User: The target is the molecular chaperone DnaK from Alphaproteobacteria.

Target sequence: MKIGERDIELAERRASQERDAAIRRAQAALTGEGSRMCRSCGDPIPRARRAALPSATTCIDCASEVS

Starting binder sequence: NNSPSEGSLEGFKELARQLEELLEKLKNGEASVEEIREQMIELLEEIAEALGGDEAYQKMIDAAENYADDAEEVRIILMDAAMVMNLVIREIEA

Backbone model:
């Protein structure tokens, strides 16, 4: 049993691991296949968005509609 | 190489708010497109560093330098940067 360690050390290690994993999940979501055409509206995805986010499958307006 | 102590959730949230602030300035005409573009690039560099050299933000910096000539292009990159930062924040909070 490793109970003798400070709870703070374990919490910091866990928090760091969770943060790193979260960043990697976000990065992995951004390295997928992109598309030339917006999957939602069918319009071409602008060059600025394709250069900034090659994995994009929707145009910026469709992507920004969250609700 | 080492274990820097950057990239806190609070820091990411502050960076996201600064991105939204630039979007509001652009929308309201409170600064020229050129001024917003310069501030955007600086902010993107800060974000990339906070993430430990993030490839997506590096591509956004390159796009800002090569493809952000007018307000629409600047808006697109700012919105991409904000959405990615919000994704990172949500993954951390999950």
């Amino acid at each position: 049993m490793k109970i003798g360690e400070r709870d703070i050390e374990l919490a910091e290690r866990r928090a760091s691991q969770e943060r790193d994993a979260a960043i990697r999940r976000a990065q992995a979501a951004l390295t997928g296949e992109g598309s030339r055409m917006c999957r939602s509206c069918g319009d071409p995805i602008p060059r600025a968005r394709r250069a900034a986010l090659p994995s994009a499958t929707t145009c910026i307006d469709c992507a920004s509609e969250v609700s | 190489n080492n274990s820097p102590s950057e990239g806190s959730l609070e820091g990411f949230k502050e960076l996201a708010r600064q991105l939204e602030e630039l979007l509001e300035k652009l929308k309201n005409g409170e600064a020229s497109v050129e001024e917003i573009r310069e501030q955007m690039i600086e902010l993107l560099e800060e974000i990339a560093e906070a993430l430990g050299g993030d490839e997506a933000y590096q591509k956004m910096i390159d796009a800002a330098e090569n493809y952000a000539d007018d307000a629409e292009e600047v808006r697109i990159i700012l919105m991409d940067a904000a959405m990615v930062m919000n994704l990172v924040i949500r993954e951390i909070e999950a």

Advisor: Every structure and binding outcome here is a computed prediction, and none comes from an experiment.

User: The first step is F12Y. Is this variant predicted to be a stronger or weaker binder than the starting design?

Advisor: Neither, it is predicted to be about on par. In the binder's first helix, Phe12 rests against the target's Ile23, whereas Tyr12 lies against the target's Arg19. The backbone of the binder's Gly7 also gains a hydrogen bond to that arginine. The changes may roughly cancel, and the starting design remains the running best.

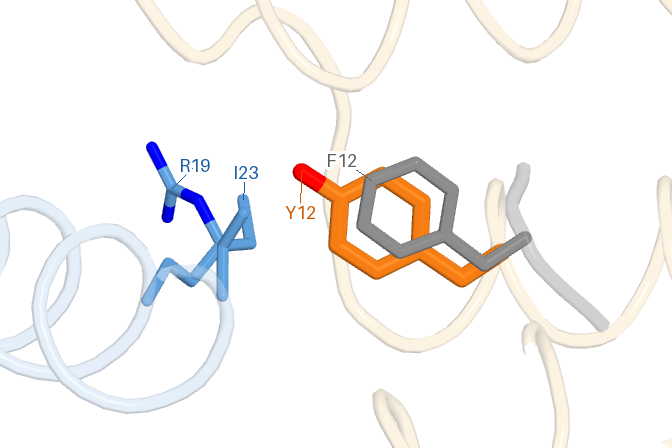
F12Y, with the old side chain in gray, the new one in orange, and the target's Arg19 and Ile23 in blue. The close-ups each come from a single predicted structure, whose polar contacts are dashed; a bond that most other predictions lack is treated as absent in the text.

User: Does I76Q improve predicted recognition of the target?

Advisor: No, predicted recognition worsens. Ile76, in the binder's fourth helix, nestles among the target's Pro46, Ala48, Arg49 and Ile60. Glutamine keeps only the contacts with Pro46 and Ile60, and its polar amide is probably a poor match for this largely nonpolar patch. The binder keeps Ile76.

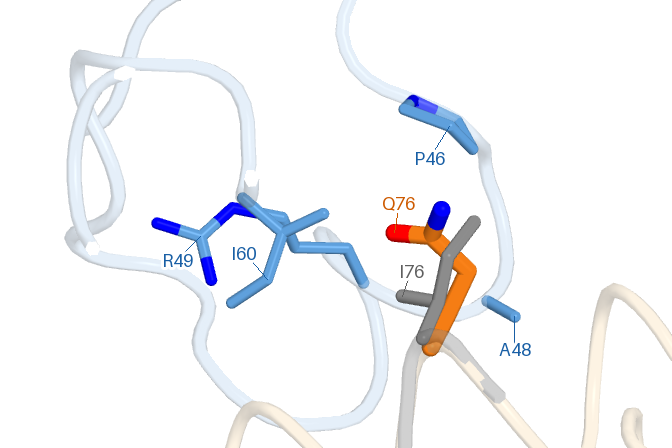
I76Q beside the target's Pro46, Ala48, Arg49 and Ile60.

User: Does L51Y reduce the binder's computed affinity?

Advisor: Yes, computed affinity falls. Leu51, in the binder's second helix, touches the target's Ile23, and so does tyrosine. The binder's Ile77 even gains contact with the target's Ala48, so the contacts do not explain the loss. The edit is dropped.

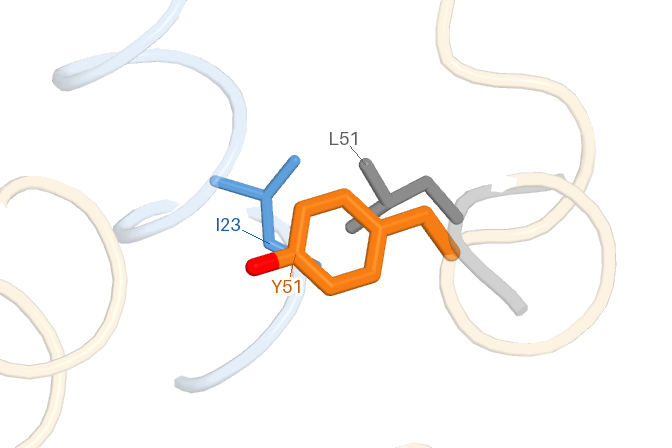
L51Y beside the target's Ile23.

User: Is Y67V/I76F/M83H expected to bind more strongly or more weakly than the running best?

Advisor: Far more weakly, by prediction, and the variant cannot be reliably placed on the target. In the running best, the binder's loop residue Tyr67 covers the target's Arg47, Ala48 and Ala51, while its Ile76 and Met83 both reach the target's Ile60. Disturbing these neighboring contacts together may be too much, but no single edit can be blamed. None is kept.

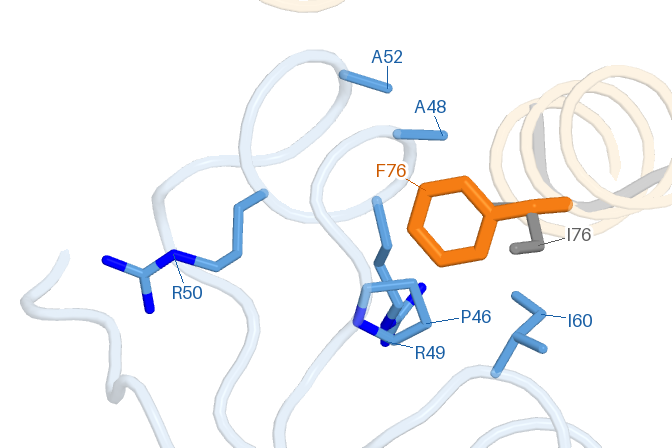
I76F overlaid on the earlier design's pose, near the target's Pro46, Ala48, Arg49 and Ile60.

User: Does A63I/E73D confer better recognition in the predictions?

Advisor: No, predicted recognition is essentially unaffected. In the binder's third helix, Ile63 retains alanine's contacts with the target's Ala51 and Ala52 and adds Ala48. Shortening the binder's Glu73 to aspartate loses a salt bridge to the target's Arg47, and several nearby contacts shift. Extra nonpolar contact may offset the lost charge pair. The running best is unchanged.

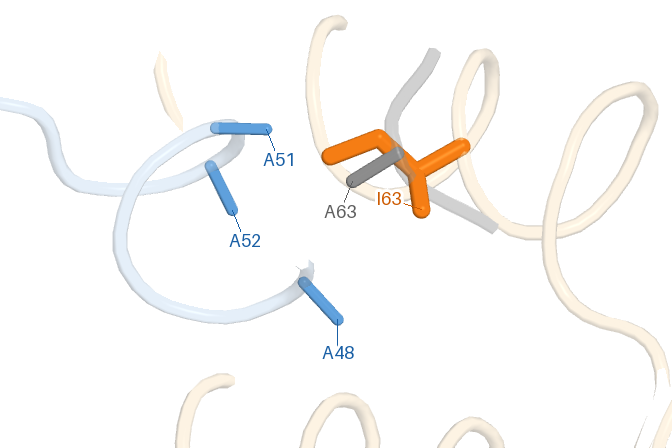
A63I with the target's Ala48, Ala51 and Ala52.

User: Does E6I/D54G/L87K lower the modelled affinity?

Advisor: Yes, it lowers modelled affinity. In the binder's loops, Gly54 loses aspartate's hydrogen bond to the target's Gln27, and Ile6 has no lasting contact where glutamate grazed the target's Arg19. The binder's Lys87 keeps leucine's contact with the target's Ala26 and adds Ala29, but puts a charge beside nonpolar residues. The binder's Ile76 also slips off the target's Ala48. Any of these could contribute, and the edits are discarded.

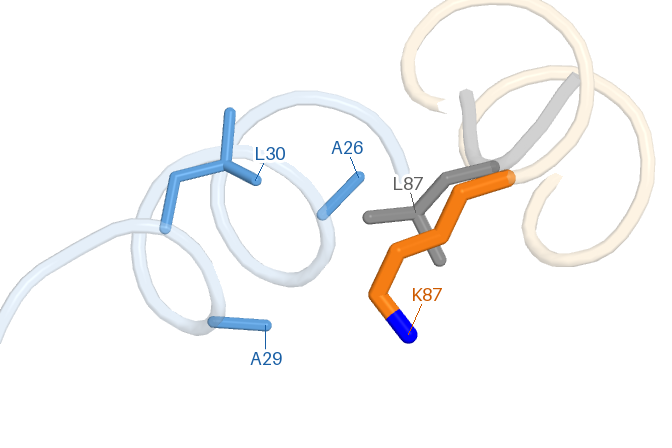
L87K with the target's Ala26, Ala29 and Leu30.

User: Is G7Q/M60V a stronger or weaker predicted binder than the running best?

Advisor: Neither, the prediction is about level. The binder's Met60 leans on the target's Ala52, which the shorter valine hardly reaches, and its Gln7 loses glycine's faint contact with the target's Arg19. Elsewhere, gains such as the binder's Pro4 meeting the target's Glu12 may balance losses such as the hydrogen bond to the target's Gln27. Neither edit is carried forward.

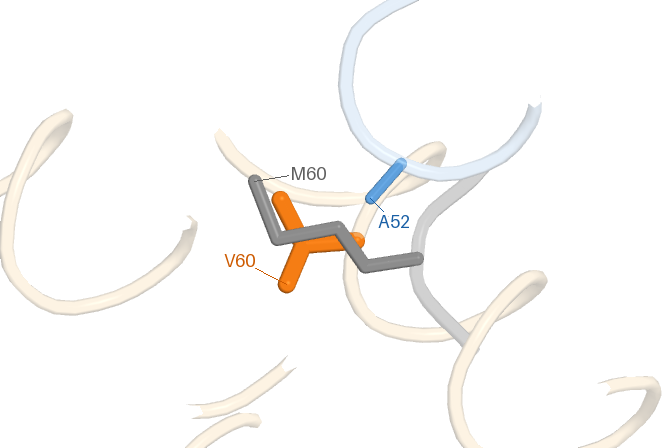
M60V beside the target's Ala52.

User: Is D80L predicted to improve recognition of the target?

Advisor: Yes, predicted recognition improves. Asp80, in the binder's fourth helix, forms a salt bridge with the target's Arg49 and touches its Leu53. Leucine gives up the bridge and settles against the target's Ala52 and Leu53. The binder's Met60 and Met83 also loosen from the target's Ala52 and Ile60, respectively.

A plausible reading is that this spot suits a nonpolar side chain: a partly buried carboxylate must shed water, and a salt bridge does not always repay that cost. The D80L variant becomes the running best.

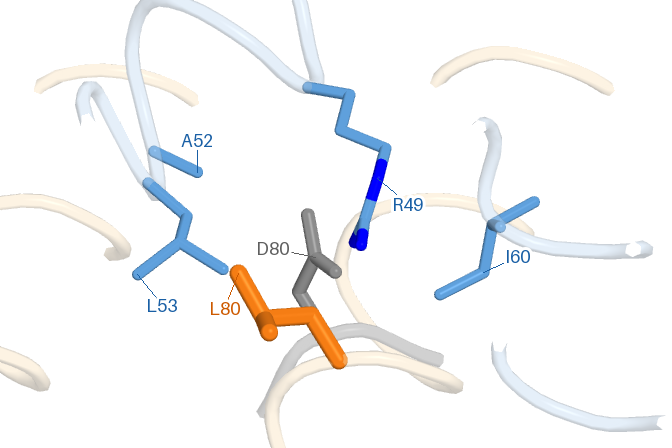
D80L among the target's Arg49, Ala52, Leu53 and Ile60.

User: Does I76V/L87K/E91A reduce the expected affinity?

Advisor: Yes, expected affinity drops sharply, and no dependable binding arrangement emerges. In the running best, the binder's Glu91 lies against the target's Ala22, Arg25 and Ala26, holding Arg25 through a salt bridge and a backbone hydrogen bond. Alanine cannot supply that charge, while the other edits trim the binder's Ile76 and put a charge in place of its Leu87. Their effects cannot be separated, and all are dropped.

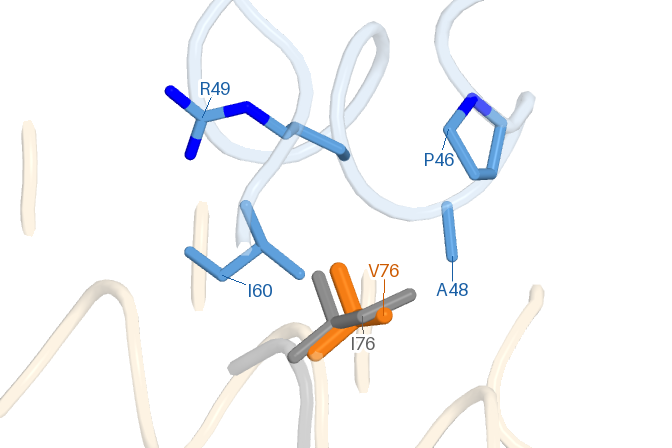
I76V with the target's Pro46, Ala48, Arg49 and Ile60.

User: Is the I76Y variant modelled as stronger or weaker than the running best?

Advisor: It is modelled as far weaker, with no trustworthy placement on the target. The binder's Ile76 now sits against the target's Pro46 and Arg49, and a broad, hydroxyl-bearing ring probably fits that space badly. Isoleucine stays.

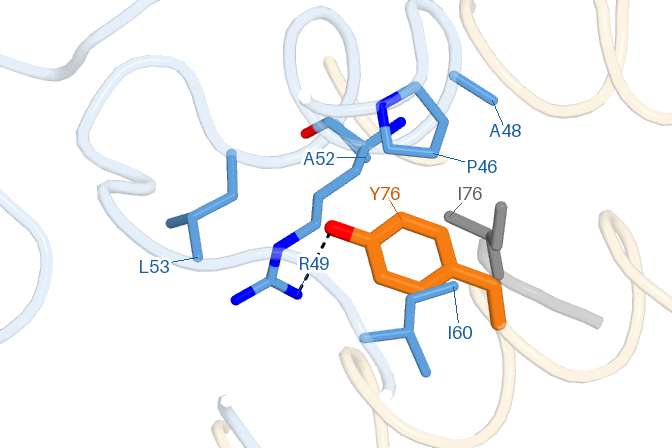
I76Y near the target's Pro46, Arg49, Leu53 and Ile60.

User: Does I76R confer improved recognition, as computed?

Advisor: No, computed recognition worsens greatly, and the complex is too uncertain to read contacts from. Arginine would bring a long, positive side chain to where isoleucine meets the target's Pro46 and the likewise positive Arg49. Together with glutamine and tyrosine, this suggests the site prefers a compact hydrocarbon. The edit is set aside.

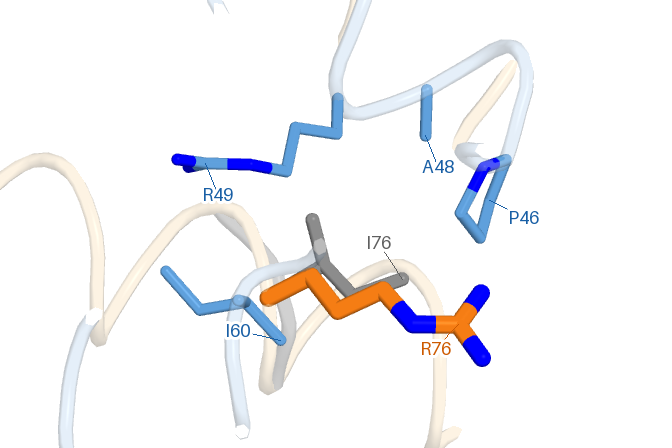
I76R overlaid on the earlier design's pose, with the target's Pro46, Ala48, Arg49 and Ile60.

User: Does R75G/L80Y reduce predicted affinity for the target?

Advisor: Yes, predicted affinity falls a long way, leaving no well-defined complex. Glycine removes the side chain through which the binder's Arg75 pairs with the target's Asp61, and it tends to destabilize helices. Tyrosine may also crowd the target's Ala52 and Leu53, where leucine fits. Either edit could be responsible, and neither is kept.

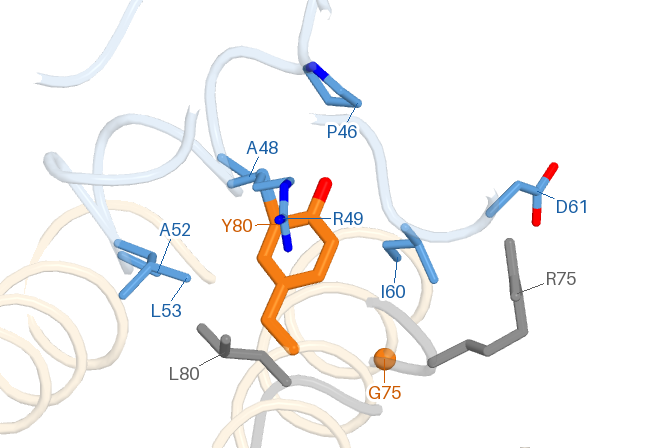
R75G/L80Y near the target's Arg49, Ala52, Leu53 and Asp61.

User: Is A56E/M60L/V84R predicted to make a stronger or weaker binder?

Advisor: A much weaker one is predicted, with its position on the target unresolved. The binder's Val84 contacts the target's Leu30, its Ala56 skims the target's Leu30 and Ala52, and its Met60 just brushes that alanine. New charges around this nonpolar surface are a likely problem, though no edit is tested alone. The running best stands.

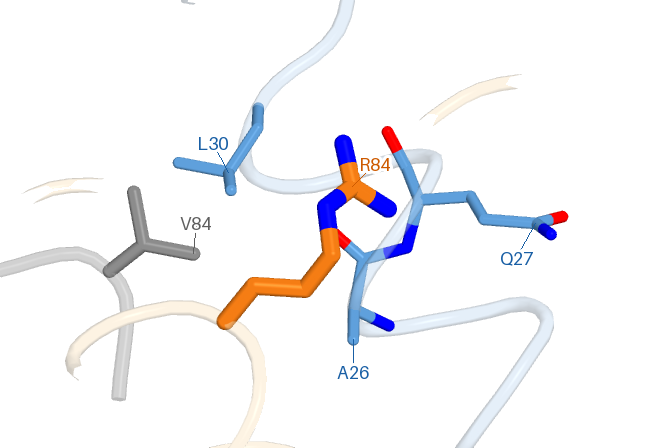
V84R with the target's Ala26, Gln27 and Leu30.

User: Does F12L/Y67H improve modelled recognition?

Advisor: Yes, modelled recognition improves. The binder's His67 preserves tyrosine's contacts with the target's Arg47, Ala48 and Ala51 and adds a hydrogen bond to Arg47. The binder's Phe12, which by now rests on the target's Arg19, gives way to a leucine with no consistent contact. The hydrogen bond is a tempting explanation, but the edits arrive together, so neither earns the credit alone. Both join D80L in the running best.

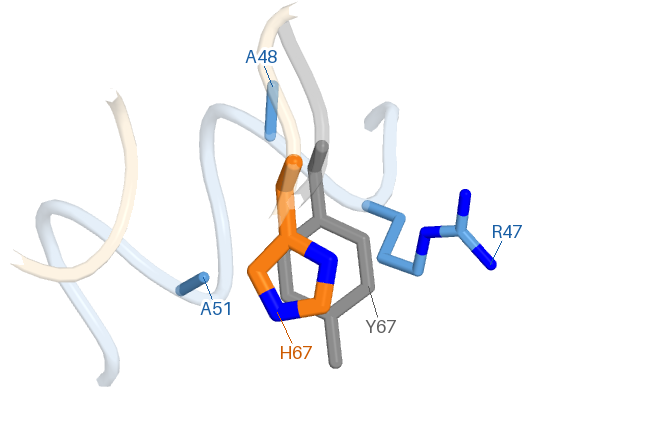
Y67H with the target's Arg47, Ala48 and Ala51.

User: Is G7S/E73V expected to reduce affinity?

Advisor: Yes, a large reduction is expected, and the binder finds no convincing placement. Its Gly7 lightly touches the target's Arg19, and its Glu73 lies against the target's Ala48. Serine might restrict the loop, or valine might suit the helix less well and remove a useful charge, but these modest contacts do not explain so large a loss. Both edits are left behind.

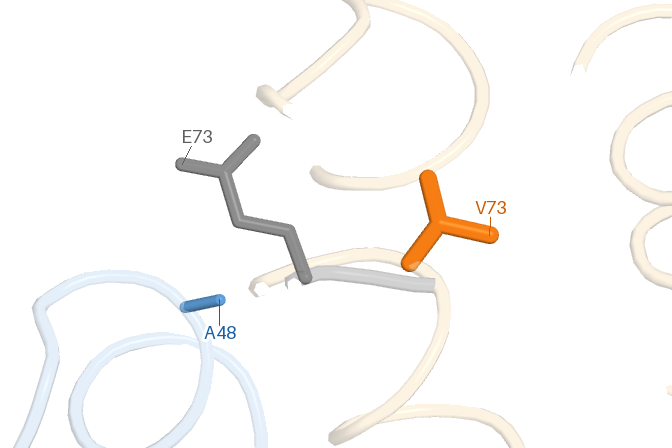
E73V overlaid on the earlier design's pose, beside the target's Ala48.

User: Is P4Y/E91V computed to be stronger or weaker than the running best?

Advisor: It is computed to be far weaker, without a reliable bound structure. The binder's Pro4 has no persistent target contact, whereas its Glu91 touches the target's Ala22 and bonds to its Arg25. Losing that salt bridge is the more obvious suspect, although an effect of P4Y cannot be excluded. The running best is unchanged.

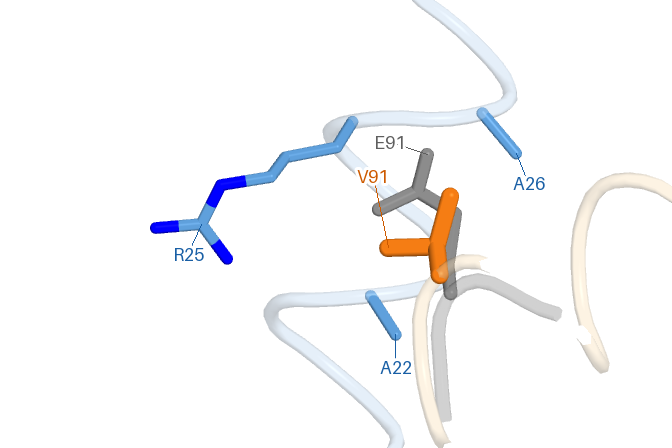
E91V with the target's Ala22, Arg25 and Ala26.

User: Does L51R/I76V/E91F give better predicted recognition?

Advisor: No, predicted recognition is much worse, and the new contacts cannot be trusted. The edits put a charge by the target's Ile23, shrink the side chain facing its Pro46, Ala48 and Arg49, and remove the acidic partner of its Arg25. Every variant replacing the binder's Glu91 so far fares very poorly, though always alongside other edits. None of these is retained.

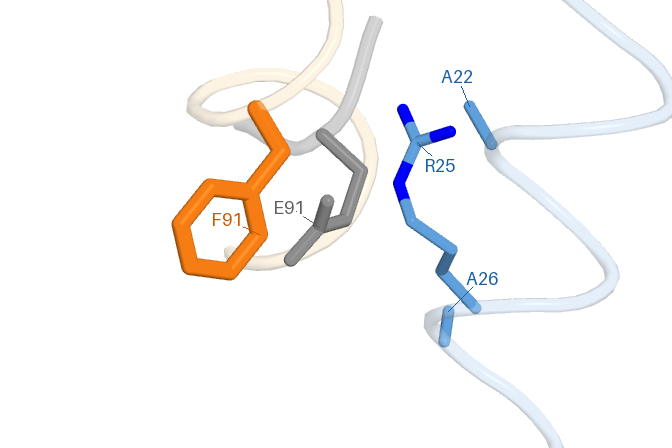
E91F overlaid on the earlier design's pose, with the target's Ala22, Arg25 and Ala26.

User: Does S3F/L12Y/D54S reduce the computed affinity?

Advisor: No, it raises computed affinity. The binder's Phe3, like the serine before it, makes no stable contact with the target. Its Tyr12 grazes the target's Arg19 and Ile23, where leucine had no steady hold. Its Ser54 loses aspartate's hydrogen bond to the target's Gln27 and only brushes that residue. These contacts do not readily account for the gain. All three edits enter the running best.

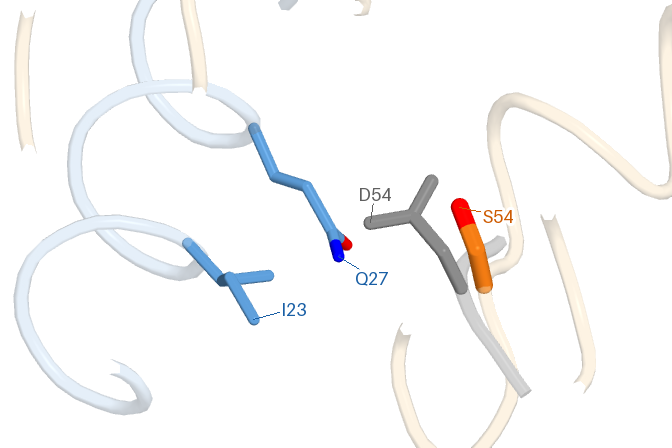
D54S with the target's Ile23 and Gln27.

User: Is the Y12L variant a stronger or weaker binder than the running best, by prediction?

Advisor: It is predicted to be weaker. Leucine keeps a faint contact with the target's Arg19 but loses tyrosine's with its Ile23, and the binder's Glu91 loses its backbone hydrogen bond to the target's Arg25. This reversal isolates binder position 12 and suggests that tyrosine contributes to the previous step's gain, perhaps by helping to seat the binder along that target helix. Tyr12 stays.

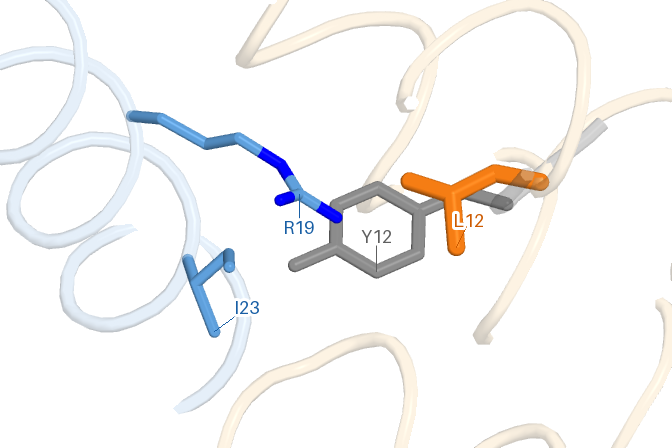
Y12L beside the target's Arg19 and Ile23.

User: Which design is best overall?

Advisor: The one carrying S3F/F12Y/D54S/Y67H/D80L. It is predicted to bind far better than the starting design, and its interface is modelled with confidence.

Final sequence: NNFPSEGSLEGYKELARQLEELLEKLKNGEASVEEIREQMIELLEEIAEALGGSEAYQKMIDAAENHADDAEEVRIILMLAAMVMNLVIREIEA

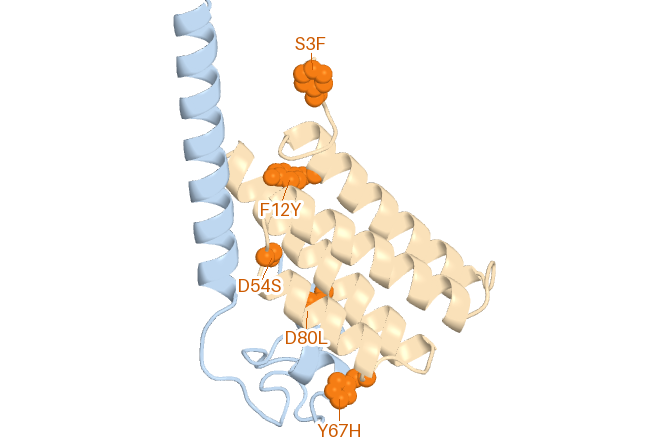
The whole final complex, with the target in pale blue, the binder in pale orange, and side chains that differ from the start as orange spheres.

User: What does this target want from a binder?

Advisor: The predictions favor a nonpolar face on the binder's fourth helix, flanked by charge pairs. Its best-supported residues are Ile76, against the target's Pro46 and Arg49, and Leu80, against the target's Ala52 and Leu53. The binder's Met79, Met83, Val84 and Leu87 extend that face over the target's Ile60, Ala63, Leu30 and Ala26, respectively. At either end, the binder's Arg75 pairs with the target's Asp61 and its Glu91 with the target's Arg25, though evidence for needing these charges comes only from combined edits.

Around that helix, the predictions favor leucine over tyrosine at binder position 51, beside the target's Ile23. At binder position 12, tyrosine beats leucine, although it only matches phenylalanine in the starting design. The binder's His67 fits over the target's Arg47, Ala48 and Ala51, but its benefit is never isolated, and its hydrogen bond is absent from the final model.

The predictions argue most clearly against polar, charged or bulky aromatic side chains at binder position 76. Less directly, they discourage adding charge at binder positions 84 and 87, putting valine at 73, or removing the charges at 75 and 91. They do not favor every salt bridge, however: at position 80, within the nonpolar face, leucine is predicted to serve better than a paired aspartate.